# Side-chain replacements in an antibody Fv modelled against L-ectoine synthase

The target was bacterial L-ectoine synthase, the enzyme that closes the ring of the osmoprotectant ectoine. The site was a surface of strands and loops with a helical edge, and the binder was an antibody Fv. All structures and outcomes were computed, and none was checked by experiment.

Target sequence: MIVRYAEQEVNGPNYSTFETGTSLRLLTRVDGVGFSFHDTHLLANSTLNLWYKNHIEANYIIEGEGELENLETGEVFPVRPGFMYTLDKNDRHQMRTTTAMRIICVFTPALVGSEKHDQDGSYPLL

Starting heavy and light variable domains: VH: EVQLVESGGGLVQPGGSLRLSCAASGFTDNYKLYHWVRQAPGKGLEWVAYILADSNNKSYADSVKGRFTISADTSKNTAYLQMNSLRAEDTAVYYCARETYQEFLSIAYWGQGTLVTVSS VL: DIQMTQSPSSLSASVGDRVTITCRASQSSVSSVAWYQQKPGKAPKLLIYSTSSLQSGVPSRFSGSRSGTDFTLTISSLQPEDFATYYCQQGNSDPWTFGQGTKVEIK

Predicted starting complex, target first:
Amino acid sequence: MIVRYAEQEVNGPNYSTFETGTSLRLLTRVDGVGFSFHDTHLLANSTLNLWYKNHIEANYIIEGEGELENLETGEVFPVRPGFMYTLDKNDRHQMRTTTAMRIICVFTPALVGSEKHDQDGSYPLL
Amino acid sequence: EVQLVESGGGLVQPGGSLRLSCAASGFTDNYKLYHWVRQAPGKGLEWVAYILADSNNKSYADSVKGRFTISADTSKNTAYLQMNSLRAEDTAVYYCARETYQEFLSIAYWGQGTLVTVSS
Amino acid sequence: DIQMTQSPSSLSASVGDRVTITCRASQSSVSSVAWYQQKPGKAPKLLIYSTSSLQSGVPSRFSGSRSGTDFTLTISSLQPEDFATYYCQQGNSDPWTFGQGTKVEIK
């Protein structure tokens, strides 16, 4: 059993700040469970261009509204609490926040915990 | 002990400029989202701006856009509010404030406030 | 911009009374609010975050709830130290906005 409190973990190496928000990695590769688990905060009126070349990511919206665009197909989805999406084919996508947003993110393979997005919006394999 | 200490308030003429500083100390949490909130004498609270310090992402109230600039120096744990083209309606106590990770979209910590008076 | 409308603007109450303050959001995109207490000459103090979560050190007589776009702060049994002005606040949308305040006075 692994138990963590986010407010205790935010002071450690698994917290990352990026242009449009923050990511707190509550489970990482050293935990040995096969995936990582993230609590992500996005600022309002933000645009993120993302392409996870090395990982599958599943996302669940806890709070916030916006739009998700699949940049491969041009399809646009309304984002709101309870919306789930998974990038299962290394899909290029854009998240556009209208309000501030809180997202639970799961990655496989797991992140080490210190990764930052590269210029393509991917996490490197470490 | 966590503290936010504002400085730089004072009396200024309309059209003048002032720079407020907010020194943060005692914080162990890396969530550096600073706010400025103001309160005119006898009035309610008005949000002015925020900055996510490490990203330099900023947001402003419409009443101050183009006149005020929020900034932060993470090496000094200090946030700033540069106020230009000041008007009488900018007269207020200015609070520095900070979120924590736990209290999402809320302001857990407040400074003592610094008074800005804009008067001929 | 999102308007947060508090009611009442003031009220008079006695120690031991149940007090209810309502804050209405102008848009349904407001999914959570914070509540603050402010005494004269002092900075605001956070009481409730995320609509219903009590800030550390805040007495359990304070509670928050939501019904649609109406958010409510309740003091179940008013104490002498609770006479103050109360504000609601949203941060879901920029700009952040506060309600106009509710002054709670001794009857």

Residues were numbered sequentially along each chain, without an antibody numbering scheme. In the starting model, CDR-H1 lay against target V10, N11, Y15 and T22, and CDR-H2 covered target T17, E19, G21 and L43. CDR-H3 spanned a patch including target L24, D39, H41 and R102, while the light chain met target E63 and A100. Each variant was made from, and compared with, the best design so far, called the template.

## 1. Heavy Y31L

Heavy Y31, in CDR-H1, rested against target Y15 and T22. With leucine in its place, the ranking was essentially unchanged, and the starting design remained the template.

Leucine only grazed those residues, while heavy N30 gained contact with target V10. The aromatic ring apparently contributed little, or its loss was offset.

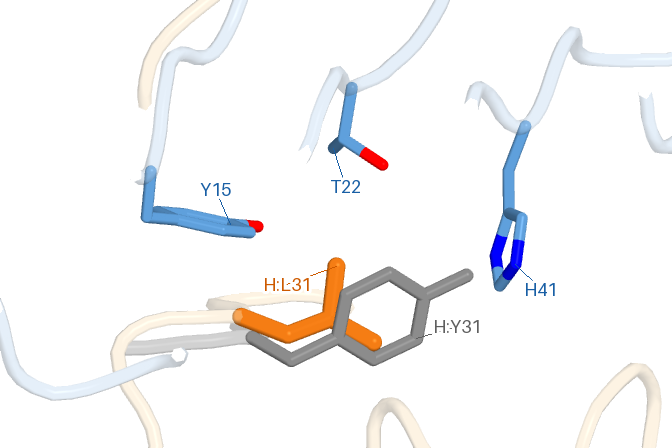
Heavy Y31L near target Y15, T22 and H41, with the old side chain in gray, the new one in orange and target residues in blue. The close-ups each come from a single predicted structure, whose polar contacts are dashed; only those that persist from model to model count as bonds in the text.

## 2. Heavy N30D

Heavy N30, also in CDR-H1, hydrogen-bonded to the backbone of target V10, made a backbone hydrogen bond with target N11 and touched target Y15. Aspartate produced no clear predicted gain or loss and was not retained.

It kept only the Y15 contact. Aspartate lacks the side-chain donor of asparagine, and the level result suggested that the lost bonds were dispensable.

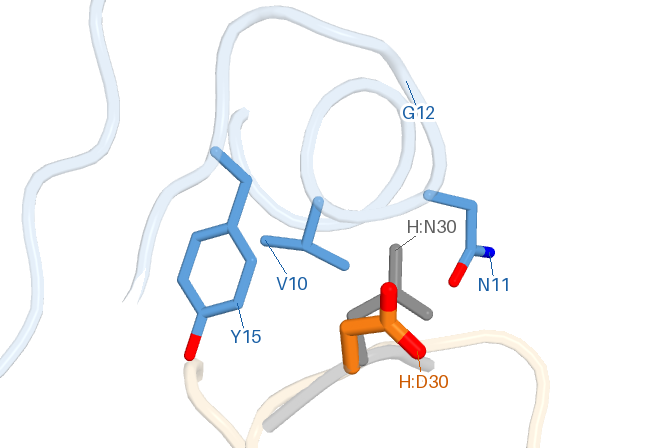
Heavy N30D beside target V10, N11, G12 and Y15.

## 3. Light D94N

Light D94, in CDR-L3, made only glancing contact with target A44 and N45. The asparagine variant ranked higher and became the template.

Asparagine touched the same residues just as lightly, so contacts did not explain the gain. Removing a negative charge near a target with many acidic residues may have helped.

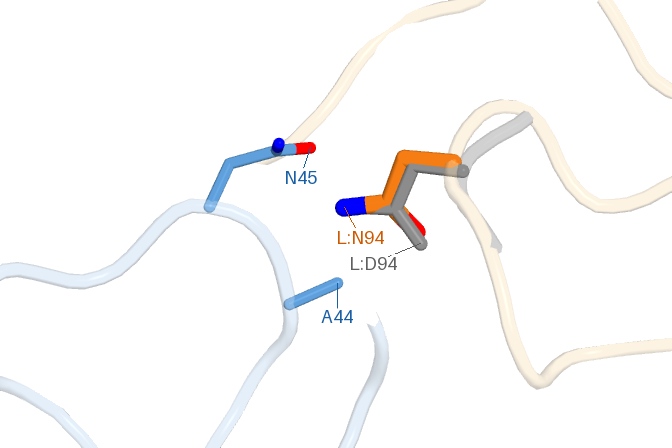
Light D94N near target A44 and N45.

## 4. Heavy T28L

In the new template, heavy T28 of CDR-H1 only brushed target N11. Leucine left the predicted binding about where it was, and threonine was kept.

Heavy L28 formed a backbone hydrogen bond with N11 while heavy D29 lost one. The bond in effect moved along the loop, and the larger side chain found no surface to cover.

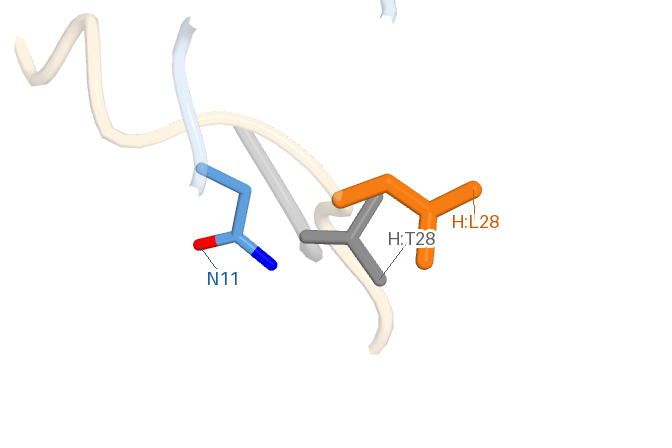
Heavy T28L next to target N11.

## 5. Heavy T28P

The same threonine, at the fringe of target N11, was replaced with proline. This variant ranked level with the template and was set aside.

The backbone bond to N11 again shifted from heavy D29 to heavy position 28, and heavy Y31 lost contact with target Y15. Tolerance of both leucine and proline suggested that this position placed few demands on its side chain.

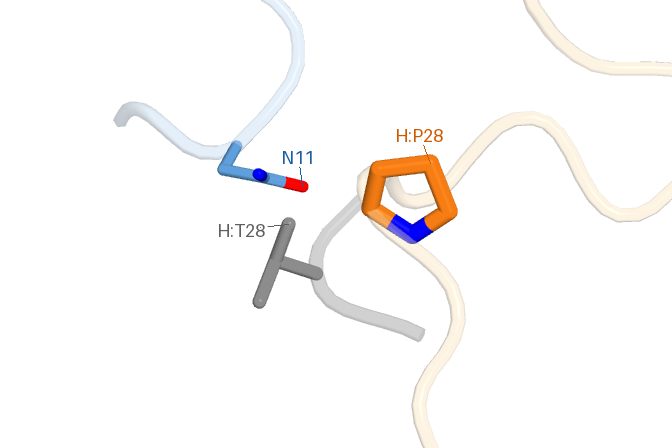
Heavy T28P next to target N11.

## 6. Heavy S55D

Heavy S55, in CDR-H2, lay against target E19. The aspartate variant was expected to be a weaker binder, so serine stayed.

Aspartate hydrogen-bonded to the backbone of target F18 and touched both F18 and E19, but heavy L52 lost contact with target T17. A carboxylate between target E19 and heavy D54 was probably repelled, which, with the disturbed packing, may have outweighed the new bond.

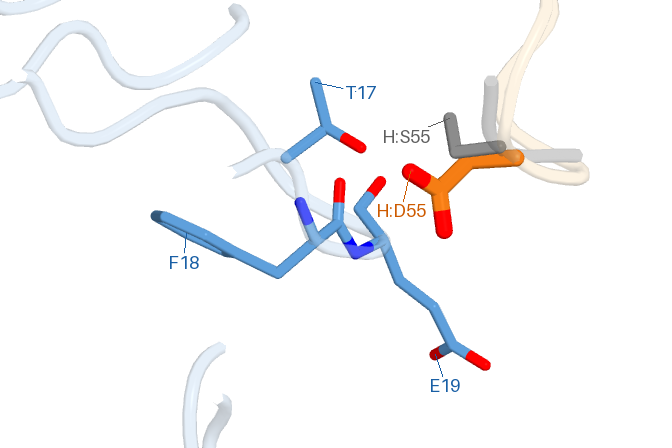
Heavy S55D with target T17, F18 and E19.

## 7. Heavy L52T

Heavy L52, in CDR-H2, nestled among target T17, G21, T22 and L43. Replacement with threonine caused a large predicted loss and was rejected.

Threonine reached only L43, and heavy Y50 lost its own contact with that residue. Leucine probably filled this patch and supported the adjacent packing in a way that a shorter, more polar side chain could not.

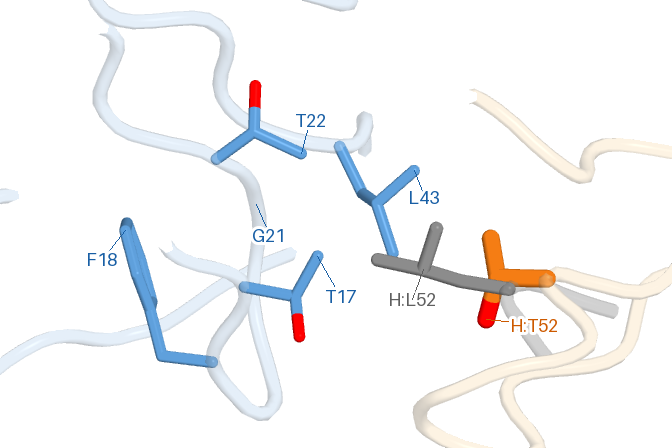
Heavy L52T among target T17, F18, G21, T22 and L43.

## 8. Heavy L105T

Heavy L105, in CDR-H3, contacted target A100. Threonine here made no appreciable difference to the ranking, and the template stood.

The new residue scarcely reached A100, but heavy F104 gained contacts with target A100 and M101, and light S31 settled against target E63. These neighbours may have compensated for the smaller side chain.

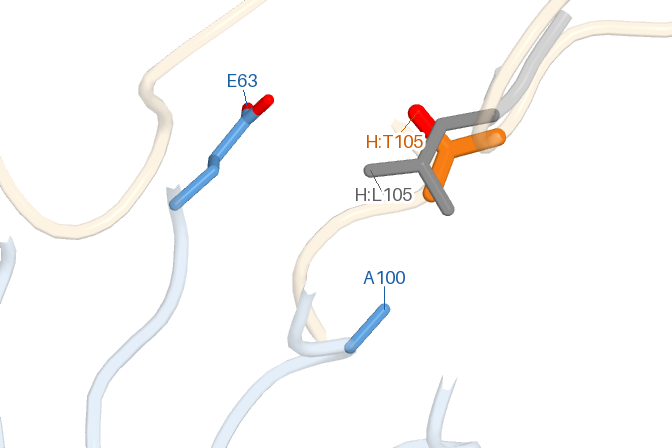
Heavy L105T near target E63 and A100.

## 9. Light N92Y

Light N92, in CDR-L3, hydrogen-bonded to target E63, touched target T99 and shared a main-chain hydrogen bond with target A100. With tyrosine substituted, the design ranked lower and was dropped.

Tyrosine preserved these interactions and also leaned on E63, but light S31 and S32 both lost their hydrogen bonds to that glutamate. The long phenolic side chain may have displaced them, at a cost its own contact did not repay.

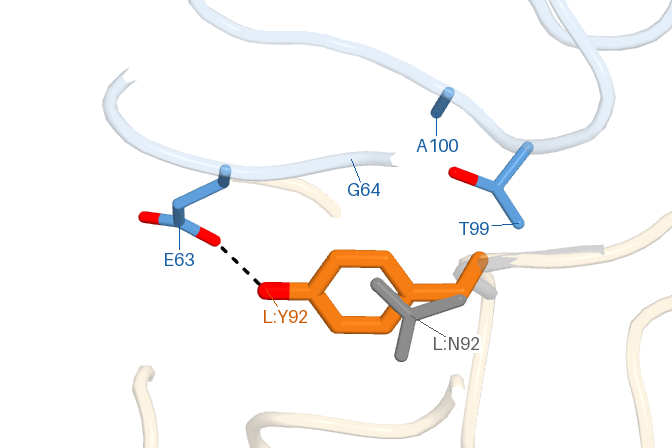
Light N92Y with target E63, G64, T99 and A100.

## 10. Heavy F104W

Heavy F104, in CDR-H3, sat against target H41, E63 and R102. Tryptophan gave a predicted gain and was carried forward alongside light D94N.

The indole kept those contacts and extended to target A100 and M101, while light S31 gained packing against E63. The broader ring probably covered this stretch of surface more completely, and its face was chemically well suited to histidine and arginine neighbours.

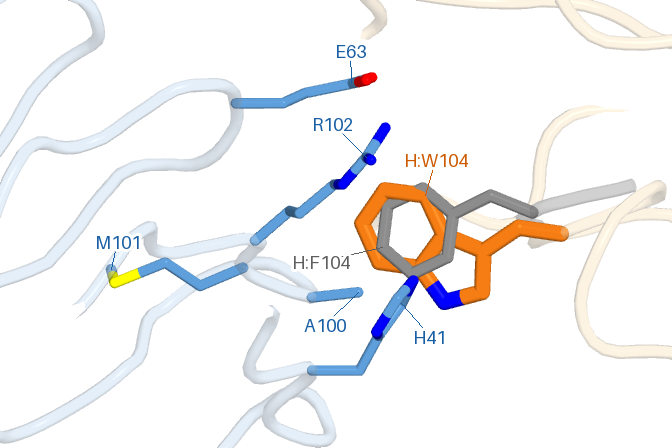
Heavy F104W against target H41, E63, A100, M101 and R102.

## 11. Light S32N

Light S32, in CDR-L1, was by then in only marginal contact with target E63. The asparagine variant was expected to bind about as well as the template and was not adopted.

Despite its longer reach, asparagine also remained at the margin of E63. Contacts of heavy Y101 with target Y15 and of light S31 with E63 were lost without evident cost.

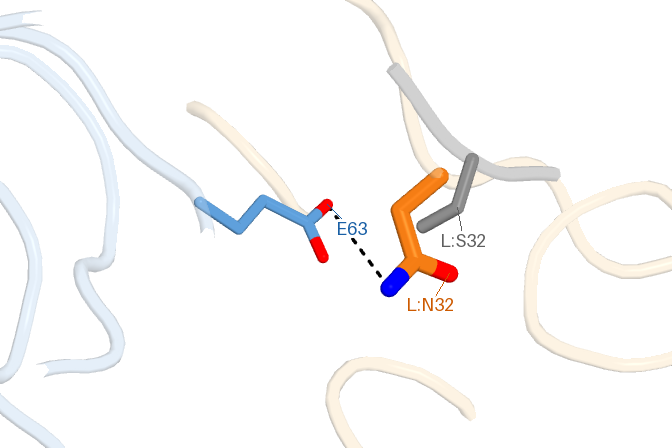
Light S32N near target E63.

## 12. Heavy E99S

Heavy E99, at the start of CDR-H3, had no persistent contact with the target. The serine variant was expected to be a stronger binder, and it became the template.

Serine made no steady contact either. Heavy S55 lost a hydrogen bond to the backbone of target E19, heavy W104 lost contact with target E63, and heavy L105 with target A100. The contacts thus offered no explanation, although reduced negative charge or a more relaxed loop base could have contributed.

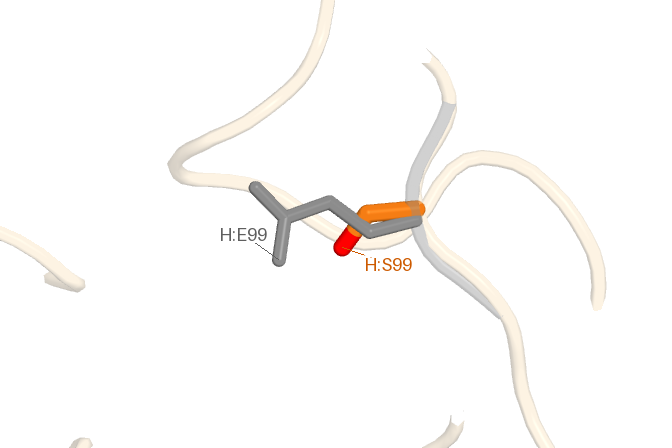
Heavy E99S, with no target residue close enough to be drawn.

## 13. Light N92I

In this template, light N92 engaged the target only through its main-chain hydrogen bond with A100. Isoleucine ranked about equally, and asparagine was retained.

Isoleucine kept the bond and added contacts with target E63, T99 and A100. Extra nonpolar contact apparently offered little on this partly polar patch.

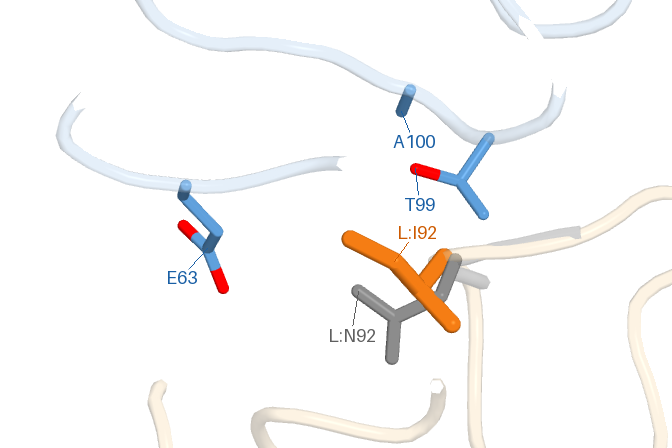
Light N92I with target E63, T99 and A100.

## 14. Light N92H

Light N92, with its main-chain bond to target A100, was next replaced with histidine. The predictions showed neither gain nor loss, and the template was unchanged.

Histidine retained the bond and touched target E63. The bond had survived every replacement here, as might be expected of a backbone interaction. Only tyrosine, the largest, had been penalized, although it was tested in an earlier template.

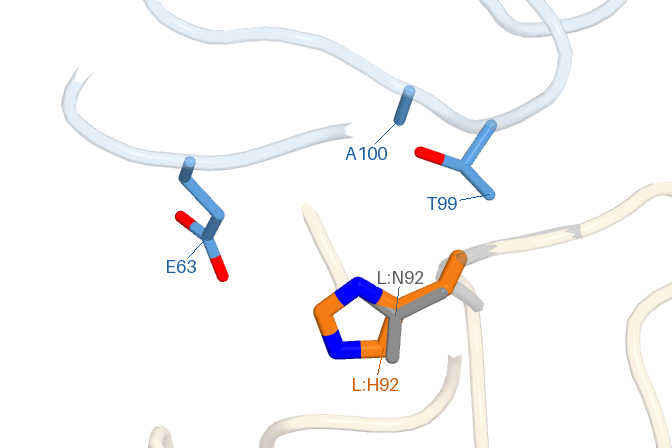
Light N92H with target E63, T99 and A100.

## 15. Light G91S

Light G91, in CDR-L3, lay just within reach of target A100. Introducing serine led to a predicted loss, so glycine was kept.

Serine made no firmer contact, and heavy W104 lost its contact with target R102. A side chain here may have crowded CDR-H3 or altered a backbone conformation that depended on glycine, but the contact change alone did not establish a cause.

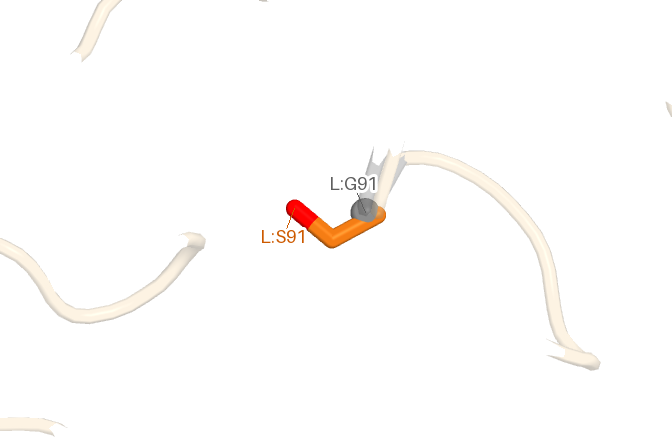
Light G91S, with no target residue close enough to be drawn.

## 16. Heavy Y31F

Heavy Y31 at this stage rested on target T22. Phenylalanine left the ranking much the same and was not carried forward.

The ring kept its T22 contact, while heavy W104 gained target L42 and lost target R102. As with leucine, the hydroxyl appeared unnecessary. The result also suggested that losing the R102 contact was not in itself costly.

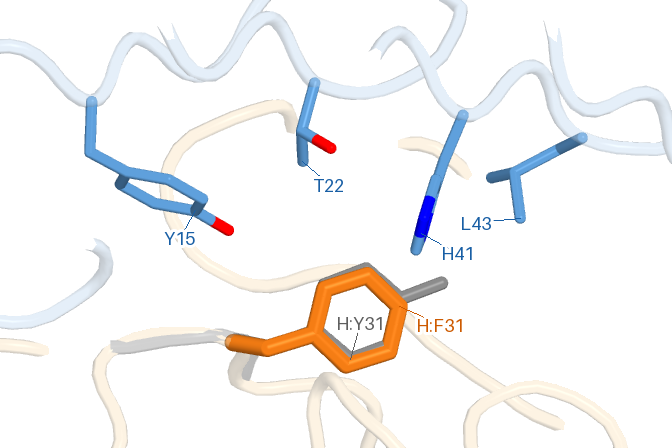
Heavy Y31F near target Y15, T22, H41 and L43.

## The best design and what the target favored

The best design was variant 12, which combined light D94N, heavy F104W and heavy E99S. It ranked far higher than the starting design, and its interface was predicted with confidence.

Final sequences: VH: EVQLVESGGGLVQPGGSLRLSCAASGFTDNYKLYHWVRQAPGKGLEWVAYILADSNNKSYADSVKGRFTISADTSKNTAYLQMNSLRAEDTAVYYCARSTYQEWLSIAYWGQGTLVTVSS VL: DIQMTQSPSSLSASVGDRVTITCRASQSSVSSVAWYQQKPGKAPKLLIYSTSSLQSGVPSRFSGSRSGTDFTLTISSLQPEDFATYYCQQGNSNPWTFGQGTKVEIK

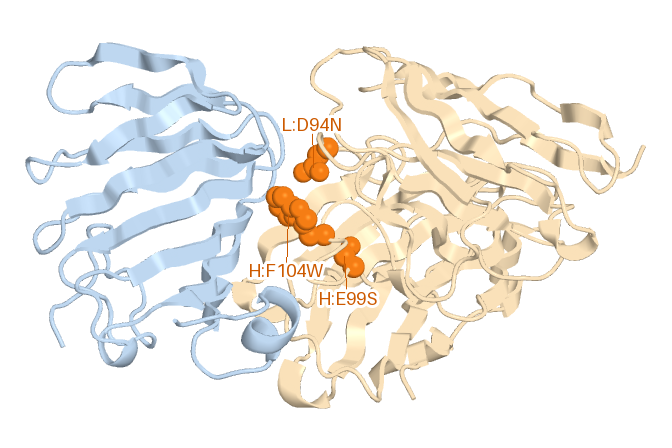
The final complex, with the target in pale blue, the binder in pale orange and side chains that differ from the start as orange spheres.

The predictions favored a large aromatic at heavy 104, with tryptophan covering target H41, A100, M101 and R102, and a nonpolar side chain of leucine's reach at heavy 52, against target T17, G21 and L43. Heavy Y101 lay across target A6, V10, Y15, L24, D39 and H41 and hydrogen-bonded to D39. It appeared central, but was never replaced.

Polar contacts surrounded this core: heavy D29 and N30 with the target helix at N11 and V10, heavy N57 with the backbone of target E19, light S31 with target E63, and the main chain of light 92 with target A100. Heavy 28, 30, 31 and 105 and light 32 tolerated the replacements tried, without benefit.

Neutral polar residues were favored over acidic ones at heavy 55, heavy 99 and light 94, although aspartate was tolerated at heavy 30. The predictions argued against shortening heavy L52 to threonine, placing aspartate beside target E19, putting tyrosine at light 92 and giving up the glycine at light 91.